Biochemist: Which surface of the target does this nanobody cover? The target is a DUF6303 family protein from an unclassified Streptomyces, possibly just one domain of it.

Target sequence: MFRAQMTNSGDSWCLYVVLLGVEHWPQRVWPSGHGVPTLVERAQALADMGYEIAPAEWWSWGEYGTDPVDPAGHAALYASVQVIRVSLVASR

Starting nanobody: EVQLQESGGGLVQAGGSLRLSCAASGSTSGIVLEGWYRQAPGKQREVVAVIYIDGTTDYVDSVKGRFTISRDNAKNTVYLQMNSLKPEDTAVYYCNVIIGGDAGEREWGKGTLVTVSS

A model of the two together, with the target as the first chain:
Amino acid sequence: MFRAQMTNSGDSWCLYVVLLGVEHWPQRVWPSGHGVPTLVERAQALADMGYEIAPAEWWSWGEYGTDPVDPAGHAALYASVQVIRVSLVASR
Amino acid sequence: EVQLQESGGGLVQAGGSLRLSCAASGSTSGIVLEGWYRQAPGKQREVVAVIYIDGTTDYVDSVKGRFTISRDNAKNTVYLQMNSLKPEDTAVYYCNVIIGGDAGEREWGKGTLVTVSS
Repeated sequence: MFRAQMTNSGDSWCLYVVLLGVEHWPQRVWPSGHGVPTLVERAQALADMGYEIAPAEWWSWGEYGTDPVDPAGHAALYASVQVIRVSLVASR
Repeated sequence: EVQLQESGGGLVQAGGSLRLSCAASGSTSGIVLEGWYRQAPGKQREVVAVIYIDGTTDYVDSVKGRFTISRDNAKNTVYLQMNSLKPEDTAVYYCNVIIGGDAGEREWGKGTLVTVSS
């Protein structure tokens, strides 16, 4: 299984699949102002990269960049999910 | 904006241990993934271990069970504990971070040499 991670930079979302031993990972960037990619948009992006969400797995959300000593600072959001590679022979 | 400084490399006998450190400074709140990479002479740089922002870790198969990546968030420092070292682990080890946002923007350290003698 592989980890897919979706992060936000200001107002632009990026989804990528972490591939150990590979320097350039497959990715999709949504334009600024798009908002949080929908479940369908995420699934389509993963499929375009050759992946699907693994059985019995689901998106997990969290914050990052939060500093407890600066509670007025804005946190960023991430989401992650385990994915599997879509078989070329059994691809749907 | 993020500076990375590796330390802890050196010469060690096969079967020995080393602990590498990567201290991060600058705008570190945007870091979403940290890792250790290595480059042996004449080879491409390869990933060794990564640690995600939720603390989950992953390793390349050749180091599983021998290497451990960990993070001290209070010090903005990532460690690589390397045990049962082999001559084939000889390489320059680099730490690397991914900054959130622009599709895996990366920052690299300058590297620390690990030499494992037989």

Structural biologist: It covers a face of beta strands carrying the target's R3, T7, V18's neighbour Y16, Y64 and Y78, and reaches the loop from V18 to W25. Numbering is sequential along each chain, not an antibody scheme. All structures and effects here come from computation, with no experimental test.

Biochemist: The first variant combines D54→T, I98→F and G100→D. What do those residues touch?

Structural biologist: D54 in CDR2 forms a salt bridge with the target's R3. In CDR3, I98 rests on target W25, and G100 grazes T7, S9 and Y64. Predicted affinity is lower, and the complex has no reliable pose. Losing the charge pair could contribute, but the three swaps can't be separated.

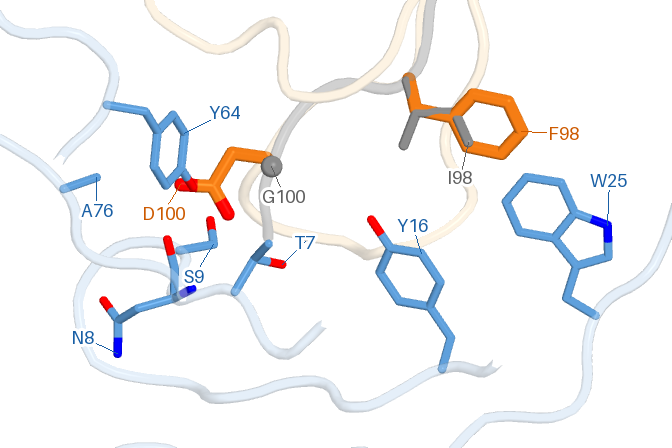
G100→D and I98→F near target T7, S9, W25 and Y64, with old side chains gray, new ones orange and target residues blue. Here and below, any dashes link polar atoms that lie close in one sampled model; some don't hold up in repeat predictions, and the text doesn't count them.

Biochemist: What about S29→W with Y52→L?

Structural biologist: S29 in CDR1 lies against the target's G65, sharing a backbone hydrogen bond, while Y52 in CDR2 covers R3 and V18. Predicted affinity is about unchanged, so the starting design remains the baseline. The pose shifts, with tryptophan reaching target G10 and H74, and leucine keeping both partners and adding Q5. The new packing may just offset the lost bond.

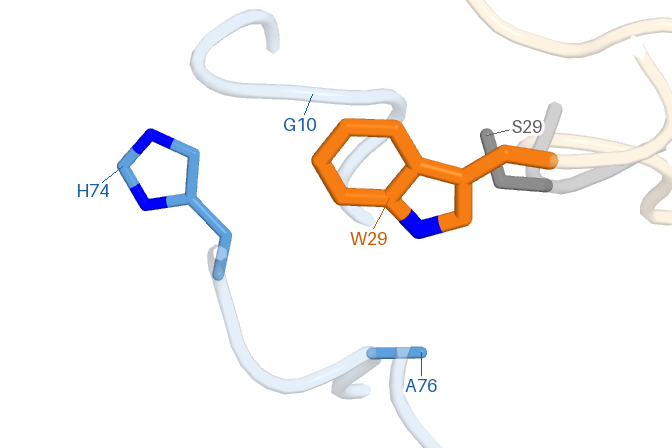
S29→W beside target G10, H74 and A76.

Biochemist: And V50→S, Y52→P and A103→G?

Structural biologist: V50 in CDR2 touches the target's L20, Y52 meets R3 and V18, and A103 in CDR3 touches Q27. The predicted effect is negative, with no dependable placement of the binder. All three swaps remove nonpolar surface, and proline may also distort CDR2.

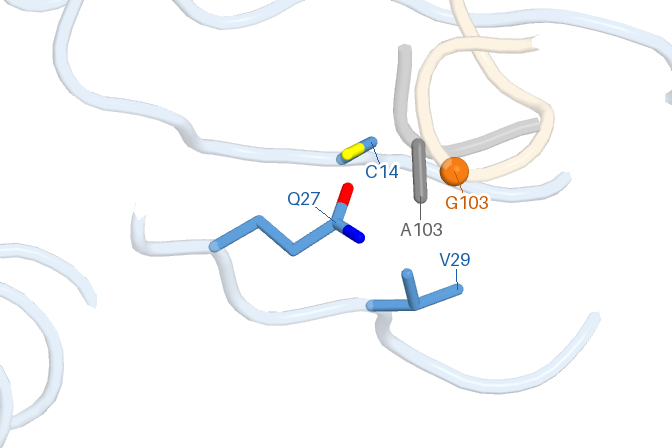
A103→G near target C14, Q27 and V29.

Biochemist: What if two glycines change, G30→P and G100→R?

Structural biologist: G30 in CDR1 only brushes the target's Y64, and G100 has its faint contacts around T7. The predicted effect is neutral, and neither swap is kept. In a shifted pose, proline packs against Y64, while arginine meets target S9 and hydrogen-bonds to the S12 backbone. The binder's S29 lets go of G65, perhaps cancelling those gains.

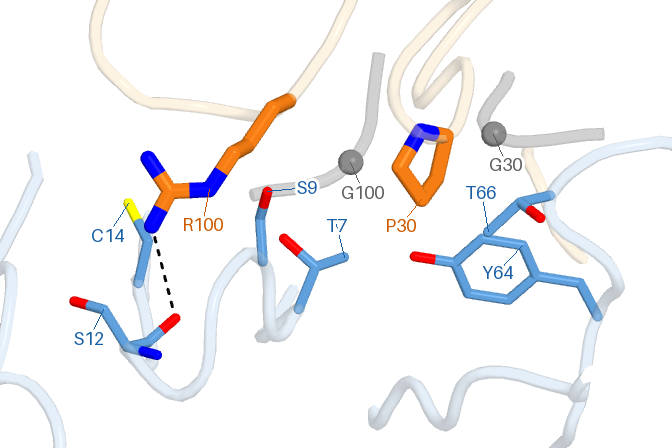
G100→R and G30→P near target S9, S12 and Y64.

Biochemist: How do Y52→F and D102→N fare?

Structural biologist: Y52 sits on the target's R3 and V18, and D102 in CDR3 hardly reaches S9. Predicted affinity is higher, making this the new baseline. Phenylalanine keeps both contacts, so the hydroxyl seems dispensable here, and asparagine settles against target C14. The binder's framework V47 gains a backbone hydrogen bond to G21, and its R106 now leans on W25. Either swap could be responsible.

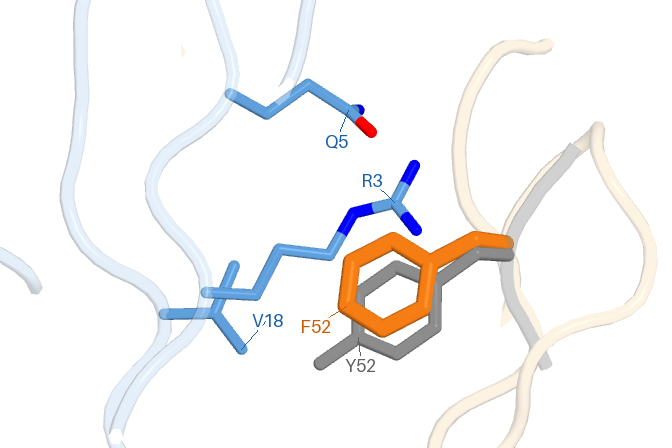
Y52→F beside target R3, Q5 and V18.

Biochemist: Suppose CDR2 takes two positive charges, F52→R and D54→K.

Structural biologist: Both old residues contact the target's R3, F52 by packing, which extends to V18, and D54 through its salt bridge. Predicted affinity is much lower, and no trustworthy pose emerges. Two cations beside an arginine probably replace attraction with repulsion.

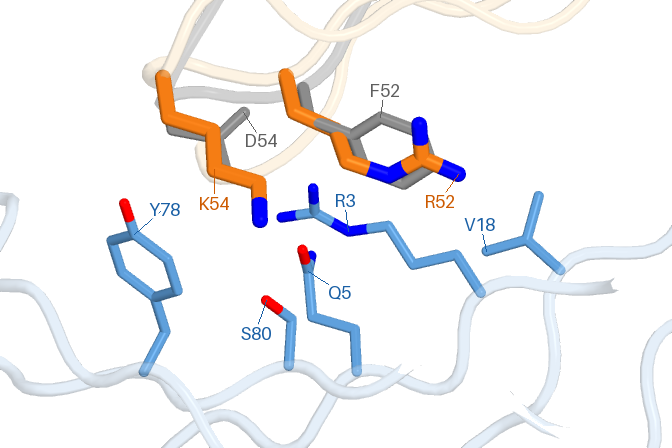
D54→K and F52→R around target R3, V18 and Y78.

Biochemist: What happens with T56→V and R106→T?

Structural biologist: T56 in CDR2 skims the target's R3. R106 in CDR3 hydrogen-bonds to the E23 backbone and lies against W25. Here the predicted effect is negative. Valine still only skims R3, while threonine makes no lasting contact, presumably being too short to reach the loop. The binder's Y37, E46 and V47 also lose contacts with target E23 and G21.

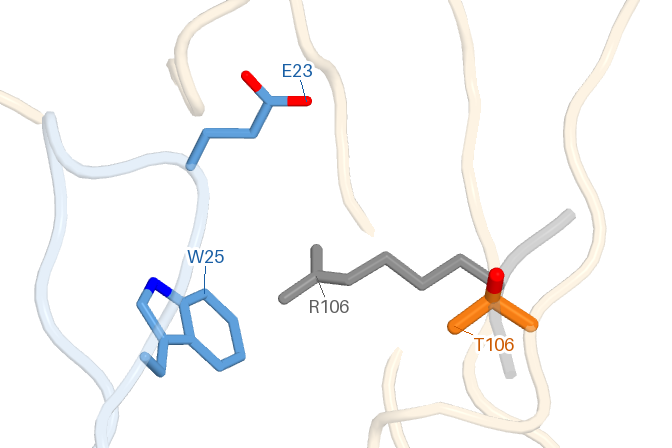
R106→T near target E23 and W25.

Biochemist: And S29→G together with G100→I?

Structural biologist: S29 has its packing and backbone bond with the target's G65, and G100 lightly touches T7, N8, S9 and Y64. The pair gives lower predicted affinity and an uncertain pose. Glycine might loosen CDR1, or branched isoleucine might strain CDR3, though arginine at 100 shows that size alone can be accommodated.

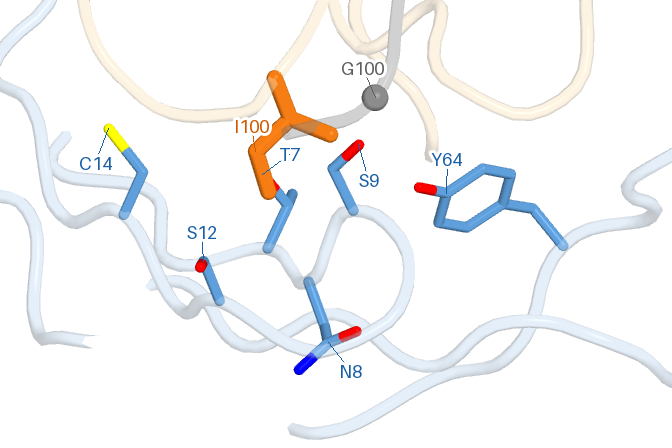
G100→I near target T7, N8, S9 and Y64.

Biochemist: What about two aromatics, D54→F and I98→Y?

Structural biologist: They replace the salt bridge to the target's R3 and the aliphatic contact with W25. The predicted effect is strongly negative, and the binder can't be placed with confidence. All three variants lacking D54 lose their pose, which suggests the charge pair matters. But two also put a ring at 98, where crowding is another possible cause.

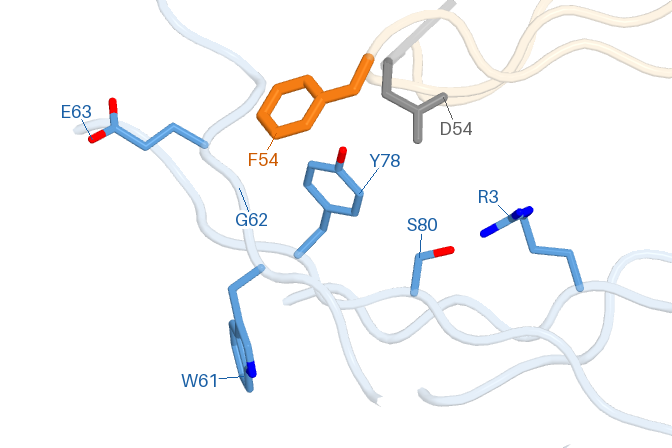
D54→F near target R3, Y78 and S80.

Biochemist: Then F52→Y, restoring the tyrosine, with G101→P?

Structural biologist: F52 covers the target's R3 and V18, and the backbone of G101 in CDR3 hydrogen-bonds to T7. Predicted affinity is much higher, and this becomes the baseline. Tyrosine keeps the same partners. Proline packs against target C14 and Y16, with a backbone bond to Q27. The pose shifts: the binder's S29 loses its bond to G65, while V32 and I53 both gain backbone bonds to target Q5. Proline may stiffen CDR3 in a suitable shape, though it isn't tested alone.

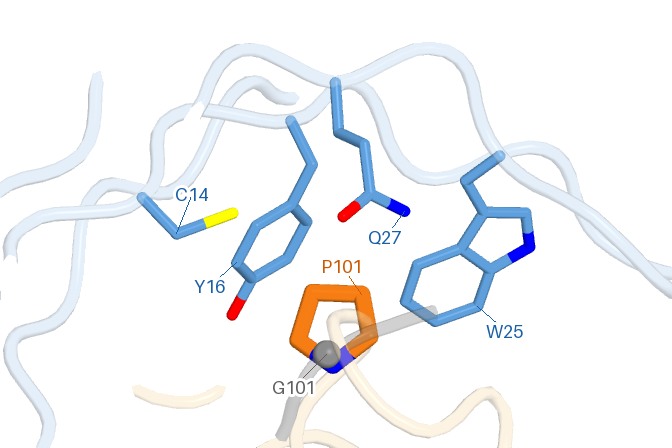
G101→P among target C14, Y16, W25 and Q27.

Biochemist: What comes of S29→F, I98→V and A103→S?

Structural biologist: S29 still touches the target's G65, I98 rests on W25, and A103 now has no consistent partner. The predicted effect is positive, so all three join the baseline. Phenylalanine spreads over target T66, D67, P68 and A76, a patch that plausibly suits a broad ring. Valine retains W25, serine just brushes E23, and the binder's R106 gains a bond to the E23 backbone. The ring is the most visible change, but the credit is shared.

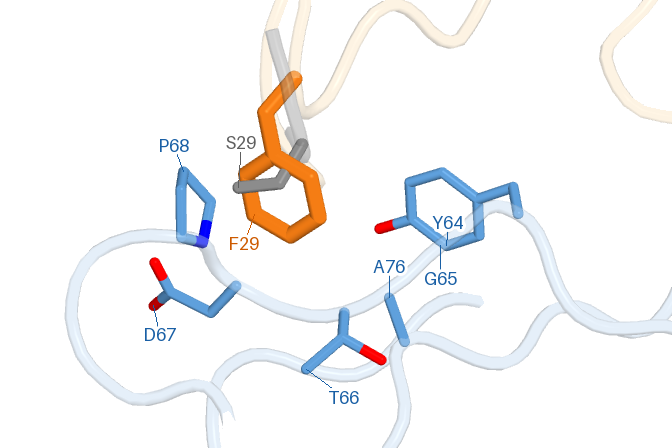
S29→F beside target T66, D67, P68 and A76.

Biochemist: How about the conservative pair V32→L and R106→K?

Structural biologist: V32 in CDR1 touches the target's Y16 and bonds to Q5 through its backbone. R106 hydrogen-bonds to the V22 and E23 backbones and packs against E23 and W25. Predicted affinity comes out much lower. Leucine keeps Y16 and adds Y64, but both binder positions 32 and 53 lose their Q5 bonds. Lysine misses V22. A longer side chain at 32 may lift the binder off the strand, and lysine has fewer hydrogen-bond donors than arginine.

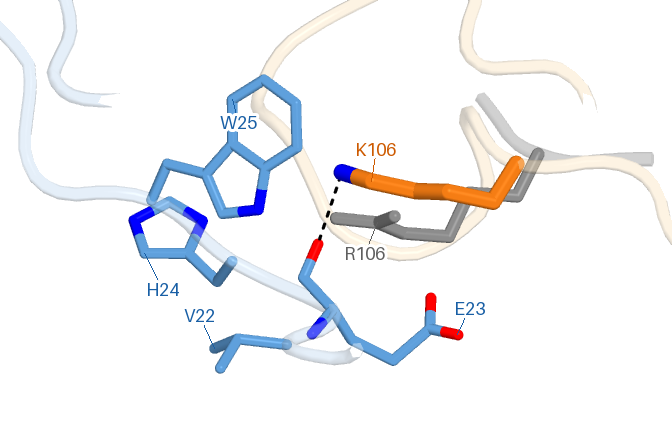
R106→K along target V22, E23, H24 and W25.

Biochemist: And I53→V with T56→I?

Structural biologist: I53 in CDR2 nestles against the target's Q5, Y64 and Y78, with its backbone bond to Q5, and T56 now rests on R3. This variant has lower predicted affinity. Valine keeps the tyrosines but loses Q5, isoleucine scarcely meets R3, and the binder's V32 leaves Y16. Trimming position 53 may loosen the fit, although either swap could be at fault.

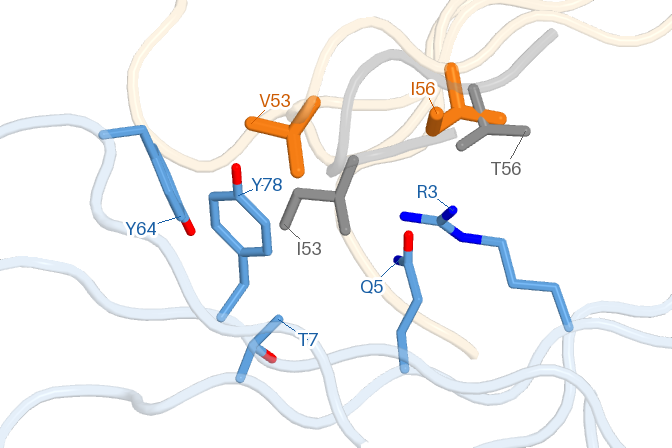
I53→V and T56→I near target R3, Q5, Y64 and Y78.

Biochemist: What if V32→L and R106→K come with L33→I?

Structural biologist: V32 holds the target's Q5 and Y16, R106 grips V22, E23 and W25, and L33 in CDR1 touches V18 and W25. Predicted affinity is roughly level with the baseline, which stays. Leucine moves to target T7 and Y64, both Q5 bonds are again absent, and lysine again misses V22. Isoleucine adds L20 to its contacts. As the only difference from the earlier pair, L33→I compensates in this setting, perhaps through that extra hydrophobic packing.

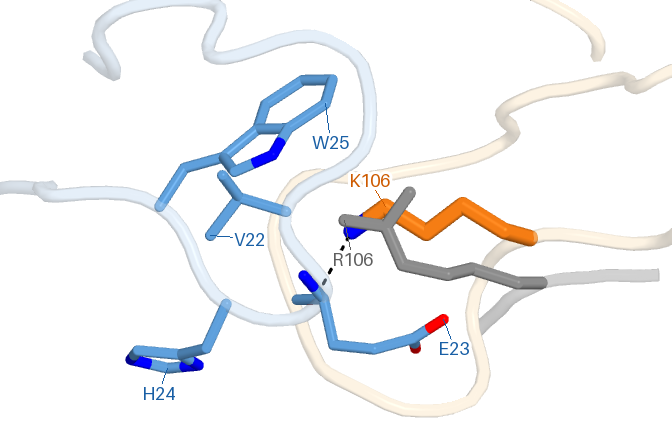
R106→K beside target V22, E23 and W25.

Biochemist: And V32→L paired with T56→I?

Structural biologist: The old valine meets the target's Q5 and Y16, and the threonine meets R3. The predicted effect is negative. Leucine trades its partners for T7 and Y64, and isoleucine barely reaches R3. As in the other variants with L32, the binder's I53 loses its Q5 bond and F29 loses A76, suggesting that leucine disturbs the seating of both loops.

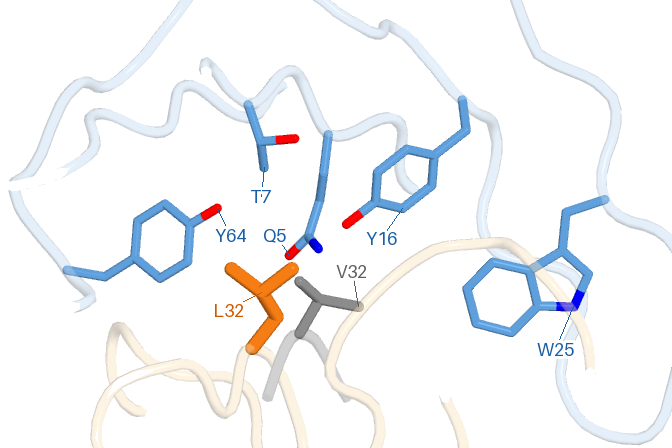
V32→L among target Q5, T7, Y16 and Y64.

Biochemist: What do F29→I and Y52→H do?

Structural biologist: F29 spans the target's T66, D67, P68 and A76, and Y52 bridges R3 and V18. Predicted affinity is far lower. Isoleucine keeps only T66, histidine keeps only R3, and the binder's two backbone bonds to Q5 disappear. The smaller side chains probably cover these patches poorly, and histidine is rather polar for V18.

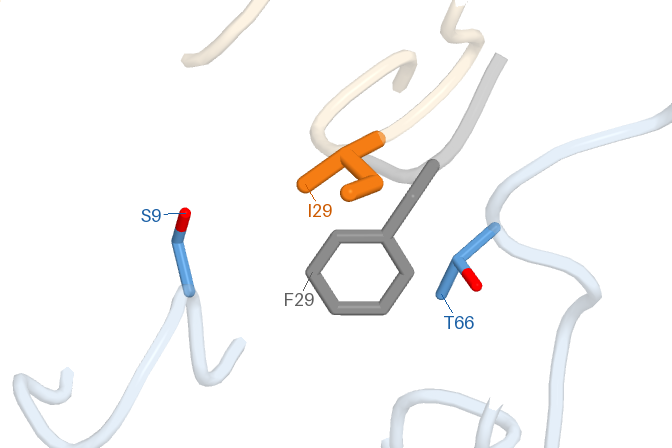
F29→I near target S9 and T66.

Biochemist: How about V32→N with S103→V?

Structural biologist: V32 has its contacts with the target's Q5 and Y16, whereas S103 only grazes E23. The predicted effect is strongly negative. Yet asparagine hydrogen-bonds to Q5 and Y16 and touches T7 and Y64, while valine packs on Y16, W25 and Q27. The pose shifts, separating the binder's I53 from Q5 and breaking a bond between D54 and target S80. The local gains may come at CDR2's expense, and burying a polar amide could add a cost.

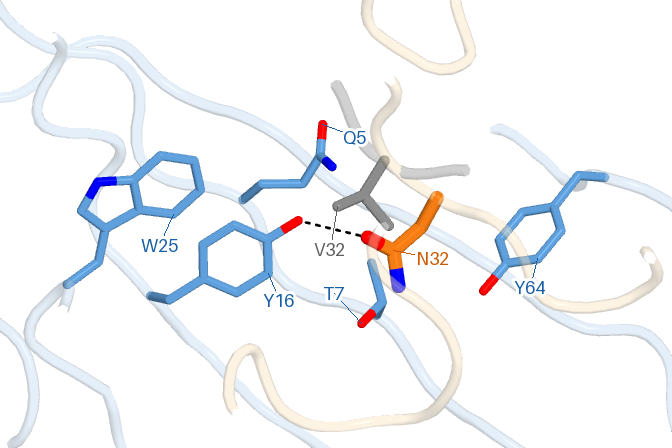
V32→N among target Q5, T7, Y16 and Y64.

Biochemist: And Y52→M with I53→L?

Structural biologist: Y52 covers the target's R3 and V18, and I53 engages Q5, Y64 and Y78. Predicted affinity is lower. Both replacements keep those partners, and leucine adds a backbone bond to Y78. Further away, the binder's F29 loses D67 and R106 loses its bond to E23. The local contacts don't explain this result.

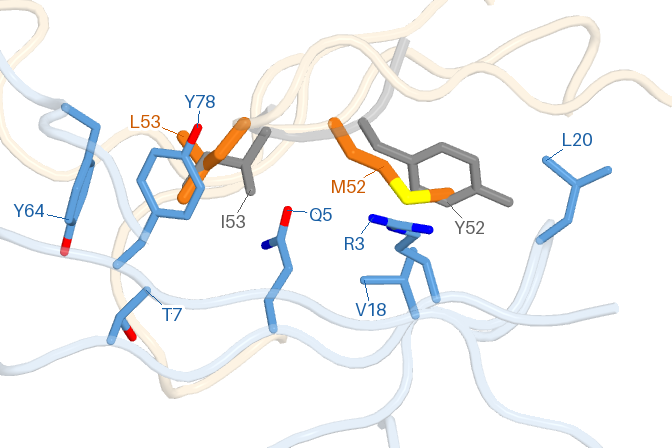
I53→L and Y52→M near target R3, Q5, V18, Y64 and Y78.

Biochemist: Which design comes out best overall?

Structural biologist: The one carrying S29→F, I98→V, G101→P, D102→N and A103→S, with tyrosine back at 52. Its predicted affinity is much higher than the start's, and its interface is modelled with confidence, although P101 and N102 are not among its main contacts.

Final nanobody: EVQLQESGGGLVQAGGSLRLSCAASGSTFGIVLEGWYRQAPGKQREVVAVIYIDGTTDYVDSVKGRFTISRDNAKNTVYLQMNSLKPEDTAVYYCNVVIGPNSGEREWGKGTLVTVSS

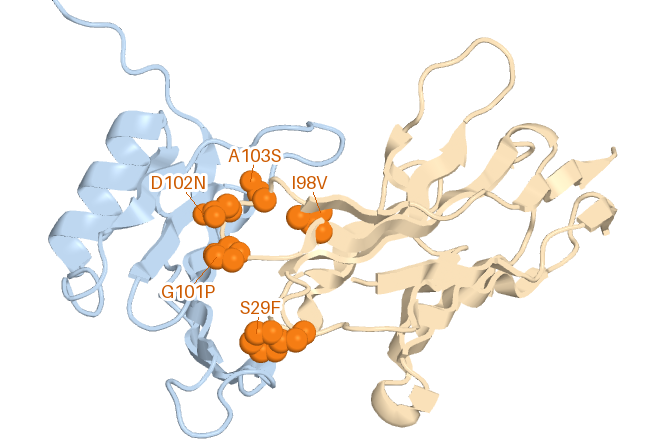
The final complex, with the target pale blue, the binder pale orange and side chains that differ from the start as orange spheres.

Biochemist: So what does this target want from a binder?

Structural biologist: On the strands, the predictions favor aspartate at binder position 54, paired with the target's R3, and tyrosine or phenylalanine at 52 across R3 and V18. They favor valine at 32 and isoleucine at 53, whose backbones bond to target Q5 while their side chains meet Y16, Y64 and Y78, with threonine at 56 beside R3.

On the loops, they favor phenylalanine at 29 over target T66 to P68, aliphatic side chains at 33, 47, 50 and 98 against V18, L20 and W25, and arginine at 106 reaching the V22 and E23 backbones. Proline at 101 accompanies the largest predicted gain.

They argue against positive charge near target R3, removing the binder's D54, rings at 98, a short side chain at 106, and larger or polar residues at 32. Because the swaps come in groups, most of these preferences are inferences rather than isolated effects.